# Antibody Fv designs against a Nif11 domain-containing protein

Target, a Nif11 domain-containing protein from Enterobacterales: MSVPLFEQFYQQGKKDKLAGVSREQAQQQADYFSSPAFLDAIQRESEFAGKTYSQSQNKKWRLLLSQEAAGAYWDGYEGRK

Starting Fv, numbered sequentially along each chain: VH: QVQLQESGPGLVKPSETLSLTCTVSGGSISTRNWTWIRQPPGKGLEWIGYIISQEVSDYNPSLKSRVTISVDTSKSQFSLKLSSVTAADTAVYYCATRHLASETLRLYLDVWGHGTTVTVSS VL: DIQMTQSPSSVSASVGDRVTITCRASQGIDKALAWYQQKPGKAPKLLIYAASTLQSGVPSRFSGSGSGTDFTLTISSLQPEDFATYYCQQLDPDGSTFGQGTKVEIK

Backbone model:
Amino acid sequence: MSVPLFEQFYQQGKKDKLAGVSREQAQQQADYFSSPAFLDAIQRESEFAGKTYSQSQNKKWRLLLSQEAAGAYWDGYEGRK
Amino acid sequence: QVQLQESGPGLVKPSETLSLTCTVSGGSISTRNWTWIRQPPGKGLEWIGYIISQEVSDYNPSLKSRVTISVDTSKSQFSLKLSSVTAADTAVYYCATRHLASETLRLYLDVWGHGTTVTVSS
Amino acid sequence: DIQMTQSPSSVSASVGDRVTITCRASQGIDKALAWYQQKPGKAPKLLIYAASTLQSGVPSRFSGSGSGTDFTLTISSLQPEDFATYYCQQLDPDGSTFGQGTKVEIK
Repeated sequence: MSVPLFEQFYQQGKKDKLAGVSREQAQQQADYFSSPAFLDAIQRESEFAGKTYSQSQNKKWRLLLSQEAAGAYWDGYEGRK
Repeated sequence: QVQLQESGPGLVKPSETLSLTCTVSGGSISTRNWTWIRQPPGKGLEWIGYIISQEVSDYNPSLKSRVTISVDTSKSQFSLKLSSVTAADTAVYYCATRHLASETLRLYLDVWGHGTTVTVSS
Repeated sequence: DIQMTQSPSSVSASVGDRVTITCRASQGIDKALAWYQQKPGKAPKLLIYAASTLQSGVPSRFSGSGSGTDFTLTISSLQPEDFATYYCQQLDPDGSTFGQGTKVEIK
């Protein structure tokens, strides 16, 4: 990847705002970052790939992934620096 | 370009609350992890805790009952409160963060403040 | 809670020497380990993350290795500016801890 992982979500939020994506539609995009499909894909492509975690550790890491991705997206959409 | 600077009282009396602020400047970065570390005189680094956004935090178990970390995004600041201090809490306190451009999800600390000395004394 | 044990506590070496510092985790942490350099009166500086990945701007004489519980920081040819204290840090999902530090002194 030539662009850092969470920087991509920040830029997508910024792009969506400029394109006129409504706040309701932006919320749908942000909700995707909690989906198993997203979290499974990111976990495969991140520092977690190939690592075995306990069930409680895995839940914590997936929550952090979800919150970081959604946060970066909303920061871009809201124009936060 | 992101810069961190700790501020707060350098002297705190025993049993009172230590309160520090970290001010973020020098860049437009949406970092969402805010970490405090301390170092007693002549000793090693001790991780205090971090907060990601205002909803996810984790604290050093030995300090958990006395520590609160909070964020004020409108002021580009985050803060540390440590209650019921004793002489053992005398240390240099650092704020630190992970730069948003980092490719890792781990909280490796690549941006550090300069540190501020807090002395707990009668 | 994961304990990090560094050794040695200090080392005295000459310019040009190979210096090896080790860090052992009380349980497996895969490659979730960072190394920091701290000079007197200064904040720590990140040298290596993910056990072996060199941070931008860090000289190539620094290298890291290991996975699981045993990790090594190596300085292949010690320079006068490498006088410092070195810390490892683990970051598992439930928290973080630093090793107690290794002081490197140049003779």

All structures and binding effects here are predicted by computation, not measured.

## CDR-H3 and the target's helices

The first design carries VH Arg98Leu, in CDR-H3. The arginine's contacts are unknown because the starting Fv cannot be placed reliably. With the edit in place, the target is predicted to be engaged better, and this design becomes the reference, the basis for further edits. VH Leu98 only grazes target Leu64 and Glu68, so the gain may come from removing a long, charged side chain. (Residues not marked VH or VL are the target's.)

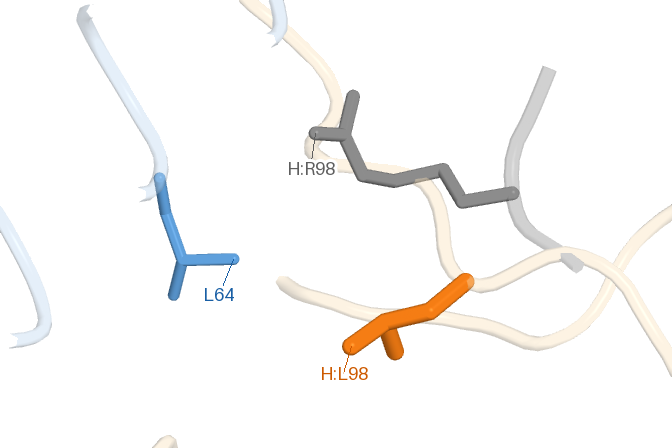
VH Arg98Leu near Leu64, with the old binder overlaid on the new pose: old side chain gray, new one orange, target residues blue. Dashes in these pictures mark polar contacts in a single prediction; the discussion ignores those that don't recur across predictions.

VH Leu105Phe replaces a leucine resting on Ser46, Glu47 and Phe48. The variant is predicted to bind more strongly and becomes the reference. The ring keeps Glu47 and Phe48 and reaches Leu5, Ile42 and Leu65, apparently filling a hydrophobic patch more fully. Two hydrogen bonds to Gln67 also appear.

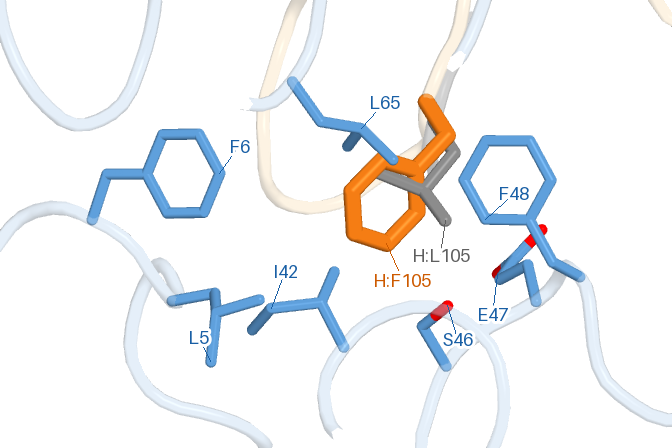
VH Leu105Phe with Leu5, Phe6, Ile42, Ser46, Glu47, Phe48 and Leu65.

VH Val56Ile enlarges a CDR-H2 residue lying against Lys60. Binding is expected to stay level, so the reference stands. Isoleucine adds Lys59 and Leu63, but CDR-H3 contacts with Phe6 and Ile42 disappear, perhaps cancelling the benefit.

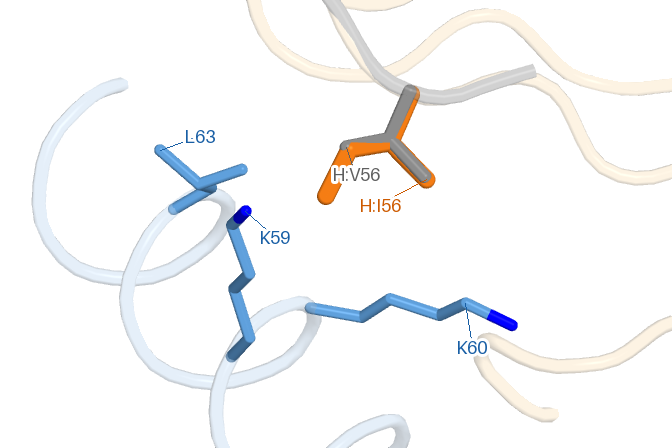
VH Val56Ile with Lys59, Lys60 and Leu63.

VH Leu100Asn changes a residue packed against Leu64, Leu65 and Glu68. Under this edit, the modelled interface becomes weaker, and the leucine stays. Asparagine merely brushes Leu64 and Glu68, and the pose shifts. A polar amide probably cannot replace hydrocarbon against the two target leucines.

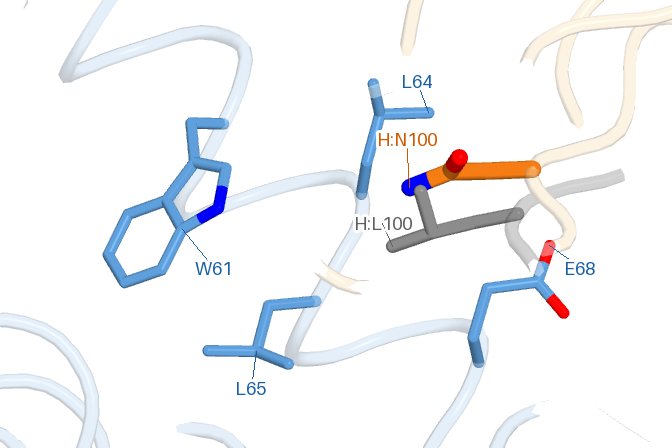
VH Leu100Asn with Trp61, Leu64, Leu65 and Glu68.

## The CDR3 loops of both chains

In VH Glu103Asp/VL Pro93Val, the original glutamate touches Pro4, while the CDR-L3 proline sits on Lys60, Trp61 and Leu64. Following these edits, the Fv is predicted to bind about as tightly as the reference, which is kept. The shorter aspartate finds no lasting partner, and valine trades Leu64 for Gln57, suggesting some latitude at both positions.

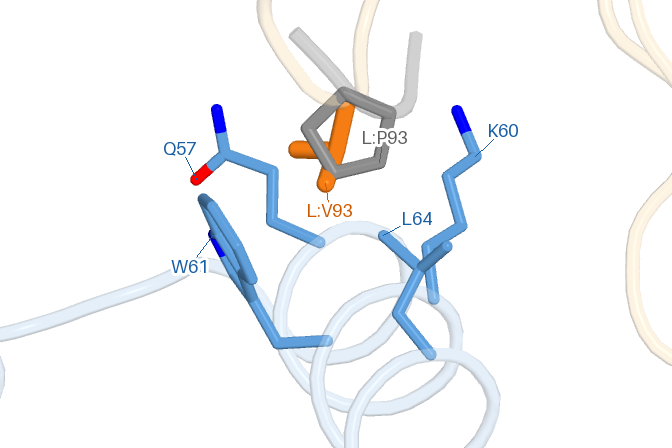
VL Pro93Val with Gln57, Lys60, Trp61 and Leu64.

VH Leu107Ile alters another residue resting on Leu64. The computed binding outlook is neutral, and the edit is set aside. Isoleucine only skims Trp61 and Leu64. A new salt bridge from VH Arg32 to Glu68 may offset hydrogen bonds lost at Gln67 and Phe6.

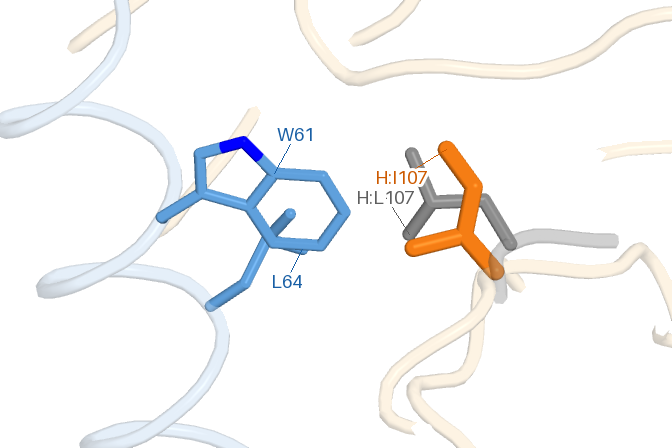
VH Leu107Ile with Trp61 and Leu64.

VH Ser102Tyr/VL Asp94Met replaces two polar residues. The serine hydrogen-bonds to the backbone of Leu5 and Phe6, and the aspartate has a hydrogen bond to Gln57 and a salt bridge to Lys60. With both edits in place, predicted engagement is worse, and neither is kept. Tyrosine packs against Leu5, Phe6, Ile42 and Leu65, and methionine against Gln57 and Lys60. This packing seems a poor exchange for the polar bonds, though either edit could be responsible.

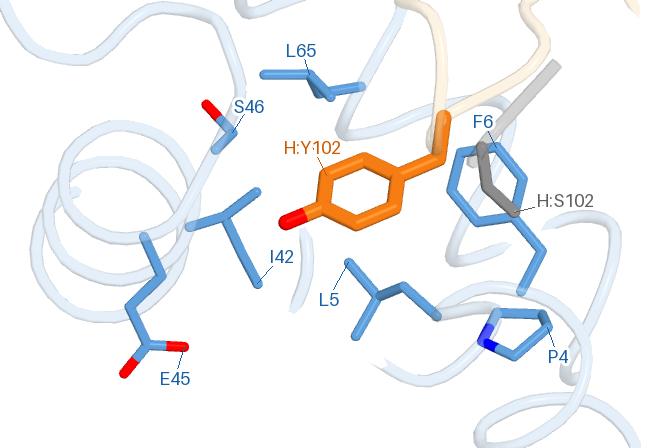
VH Ser102Tyr with Pro4, Leu5, Phe6, Ile42, Glu45, Ser46 and Leu65.

## CDR-H2 and the surrounding contacts

VH Ile52Asp changes a CDR-H2 residue that covers Lys60, Leu63 and Leu64. The variant is predicted to bind far less strongly and is dropped. Aspartate touches only Gln67, and neighboring VH Ser53 and VH Val56 lose contacts too. A carboxylate likely suits this leucine-rich helix face badly, even with Lys60 nearby.

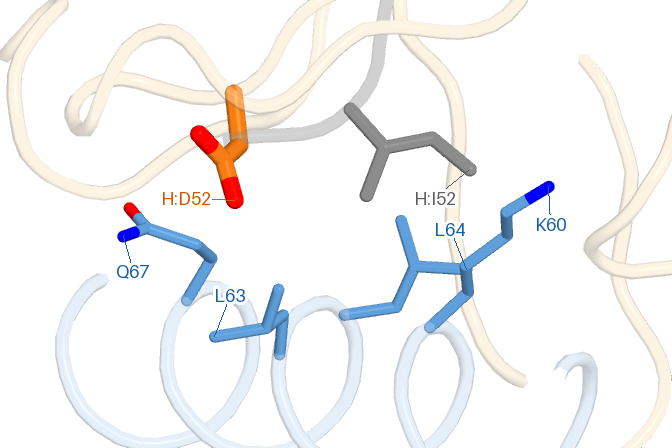
VH Ile52Asp with Lys60, Leu63, Leu64 and Gln67.

VL Asp30Glu lengthens a CDR-L1 residue that forms a salt bridge with Lys51, in a target loop. Binding is expected to stay level, leaving the reference unchanged. Glutamate makes the same bridge, so either length seems to serve.

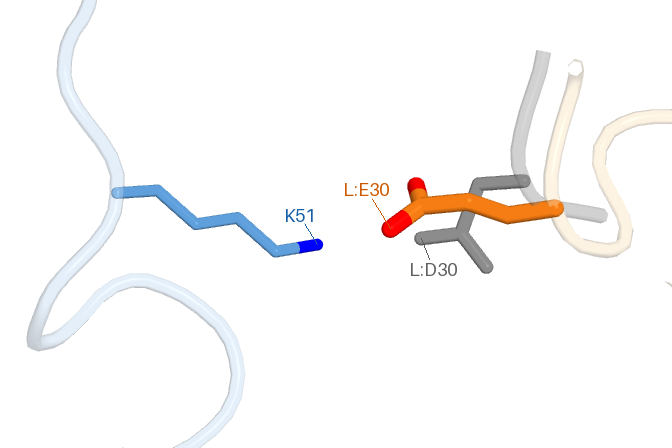
VL Asp30Glu with Lys51.

VH Thr104Ser trims a CDR-H3 residue in faint contact with Glu47. The modelled interface becomes neither stronger nor weaker, and threonine stays. Serine is just as peripheral, so the methyl group probably adds little.

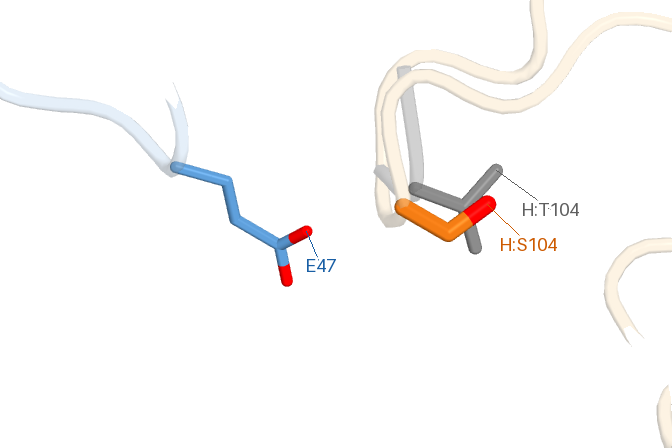
VH Thr104Ser with Glu47.

VH Ser28Lys/Ile29Trp changes two CDR-H1 residues that just reach Arg80. Following these edits, the Fv is expected to bind about as tightly, and the reference holds. Lysine remains marginal, while tryptophan settles against Trp74 and Arg80. Extra packing at this edge brings no evident benefit to the pair.

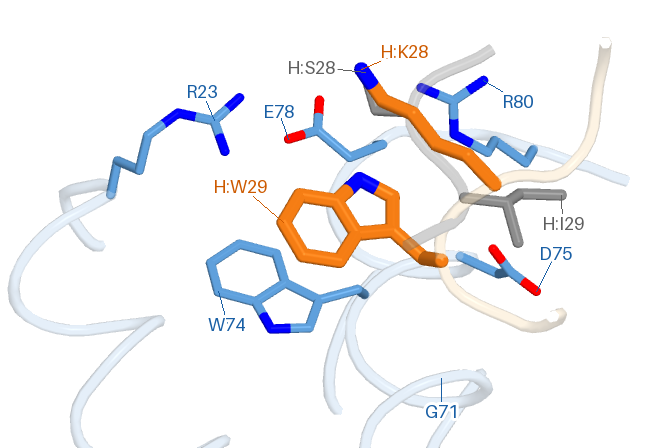
VH Ser28Lys/Ile29Trp with Arg23, Gly71, Trp74, Asp75, Glu78 and Arg80.

VH Asp58Tyr replaces a CDR-H2 aspartate that is salt-bridged to Lys60. The computed binding outlook is negative, so aspartate is retained. Tyrosine lies against the lysine but cannot balance its charge, a plausible cause of the decline.

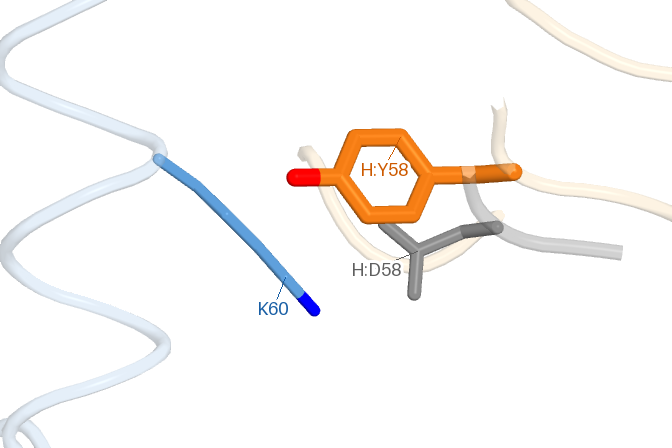
VH Asp58Tyr with Lys60.

## CDR-H3, VL and the Gly50–Tyr53 loop

VH Ala101Gly/VL Ala32Asp changes two alanines, in CDR-H3 and CDR-L1, with no persistent target contact. With these edits in place, the target is predicted to be engaged far better, and this design becomes the reference. VL Asp32 packs against Tyr53 and hydrogen-bonds to it, while VH Gly101 lightly touches Phe6. VH Arg32 gains a salt bridge to Glu68, although two hydrogen bonds to Gln67 go. The new Tyr53 contact, a more flexible CDR-H3 or both could explain the gain, since neither edit is tested alone.

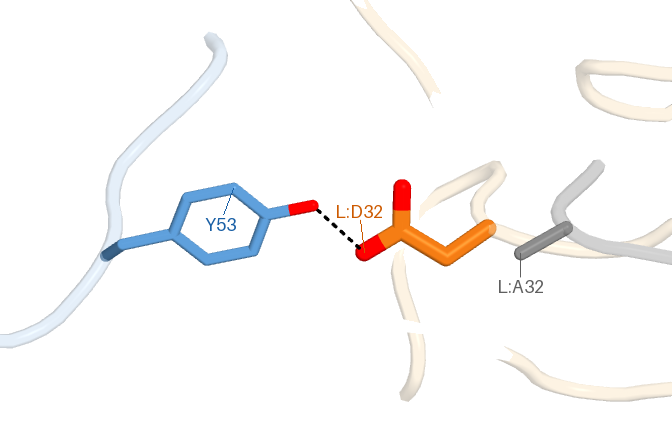
VL Ala32Asp with Tyr53.

In VH Arg106Ala/VL Pro93Val, the original arginine leans on Lys51, and the proline now spans Tyr53, Gln57, Lys60, Trp61 and Leu64. The variant is predicted to bind about as strongly and is not adopted. Alanine scarcely reaches Lys51, and valine keeps all the proline's partners except Leu64. VL Asp32 also lets go of Tyr53, which suggests that this contact alone does not explain the earlier gain.

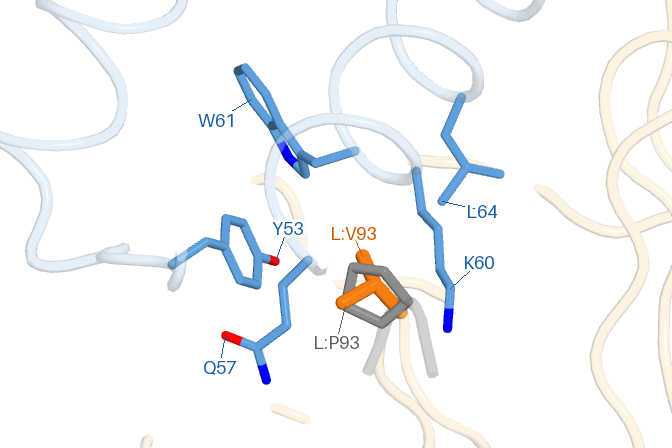
VL Pro93Val with Tyr53, Gln57, Lys60, Trp61 and Leu64.

VH Arg106Ala/VL Asp30Asn pairs the same arginine edit with a change to an aspartate that now only grazes Gly50 and Lys51. Binding is expected to stay level, and the reference remains. Alanine brushes Lys51 and asparagine brushes Gly50, so neither original charge appears essential here.

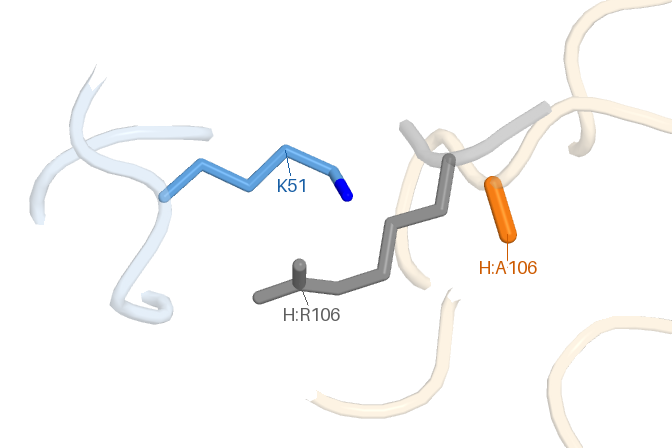
VH Arg106Ala with Lys51.

VL Pro93Val on its own replaces the proline that rests on Tyr53, Gln57, Lys60, Trp61 and Leu64. Under this edit, the predicted interface is neither stronger nor weaker, and proline stays. Valine again misses only Leu64. Bonds gained at Gly50 and Lys51 may balance those lost at Leu5, Tyr53 and Trp61.

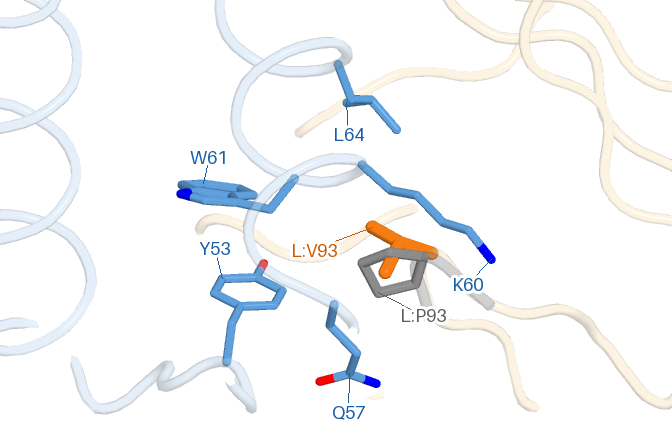
VL Pro93Val with Tyr53, Gln57, Lys60, Trp61 and Leu64.

## The complex and the target's preferences

The best design carries VH Arg98Leu/Ala101Gly/Leu105Phe and VL Ala32Asp. It is predicted to bind far better than the starting Fv, with a confidently modelled interface.

Its sequence: VH: QVQLQESGPGLVKPSETLSLTCTVSGGSISTRNWTWIRQPPGKGLEWIGYIISQEVSDYNPSLKSRVTISVDTSKSQFSLKLSSVTAADTAVYYCATLHLGSETFRLYLDVWGHGTTVTVSS VL: DIQMTQSPSSVSASVGDRVTITCRASQGIDKDLAWYQQKPGKAPKLLIYAASTLQSGVPSRFSGSGSGTDFTLTISSLQPEDFATYYCQQLDPDGSTFGQGTKVEIK

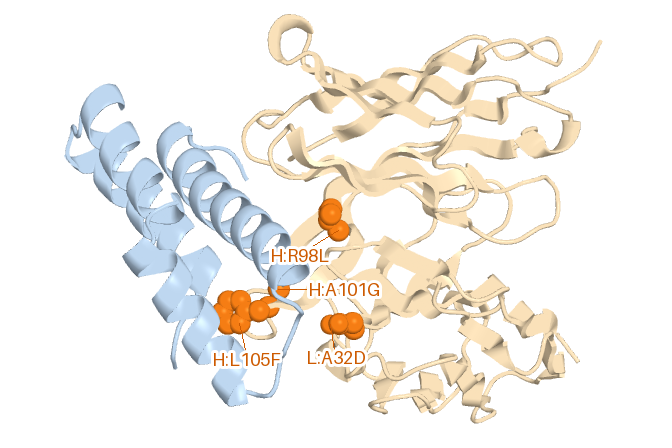
The whole final complex, with the target pale blue, the Fv pale orange and side chains that differ from the start as orange spheres.

The predictions favor hydrophobic cover for the helical surface formed by Trp61, Leu63, Leu64 and Leu65, supplied by VH Ile52, VH Leu98 and VH Leu100. They also favor an aromatic ring at VH 105, which in the final model meets Leu5, Ile42, Ser46 and Trp61.

Around this core, the favored design supplies polar partners. VH Asp58 and VL Asp94 pair with Lys60, VH Arg32 pairs with Glu68 and Asp75, and the small VH Ser102 bonds to the backbone of Leu5 and Phe6. Glycine at VH 101 and aspartate at VL 32 are best kept together.

The predictions argue against aspartate at VH 52 most of all, and against asparagine at VH 100, arginine at VH 98 and trading polar bonds for bulk at VH 58 or jointly at VH 102 and VL 94. The edits tried at VH 28, 29, 56, 103, 104, 106 and 107 and at VL 30 and 93 make little predicted difference.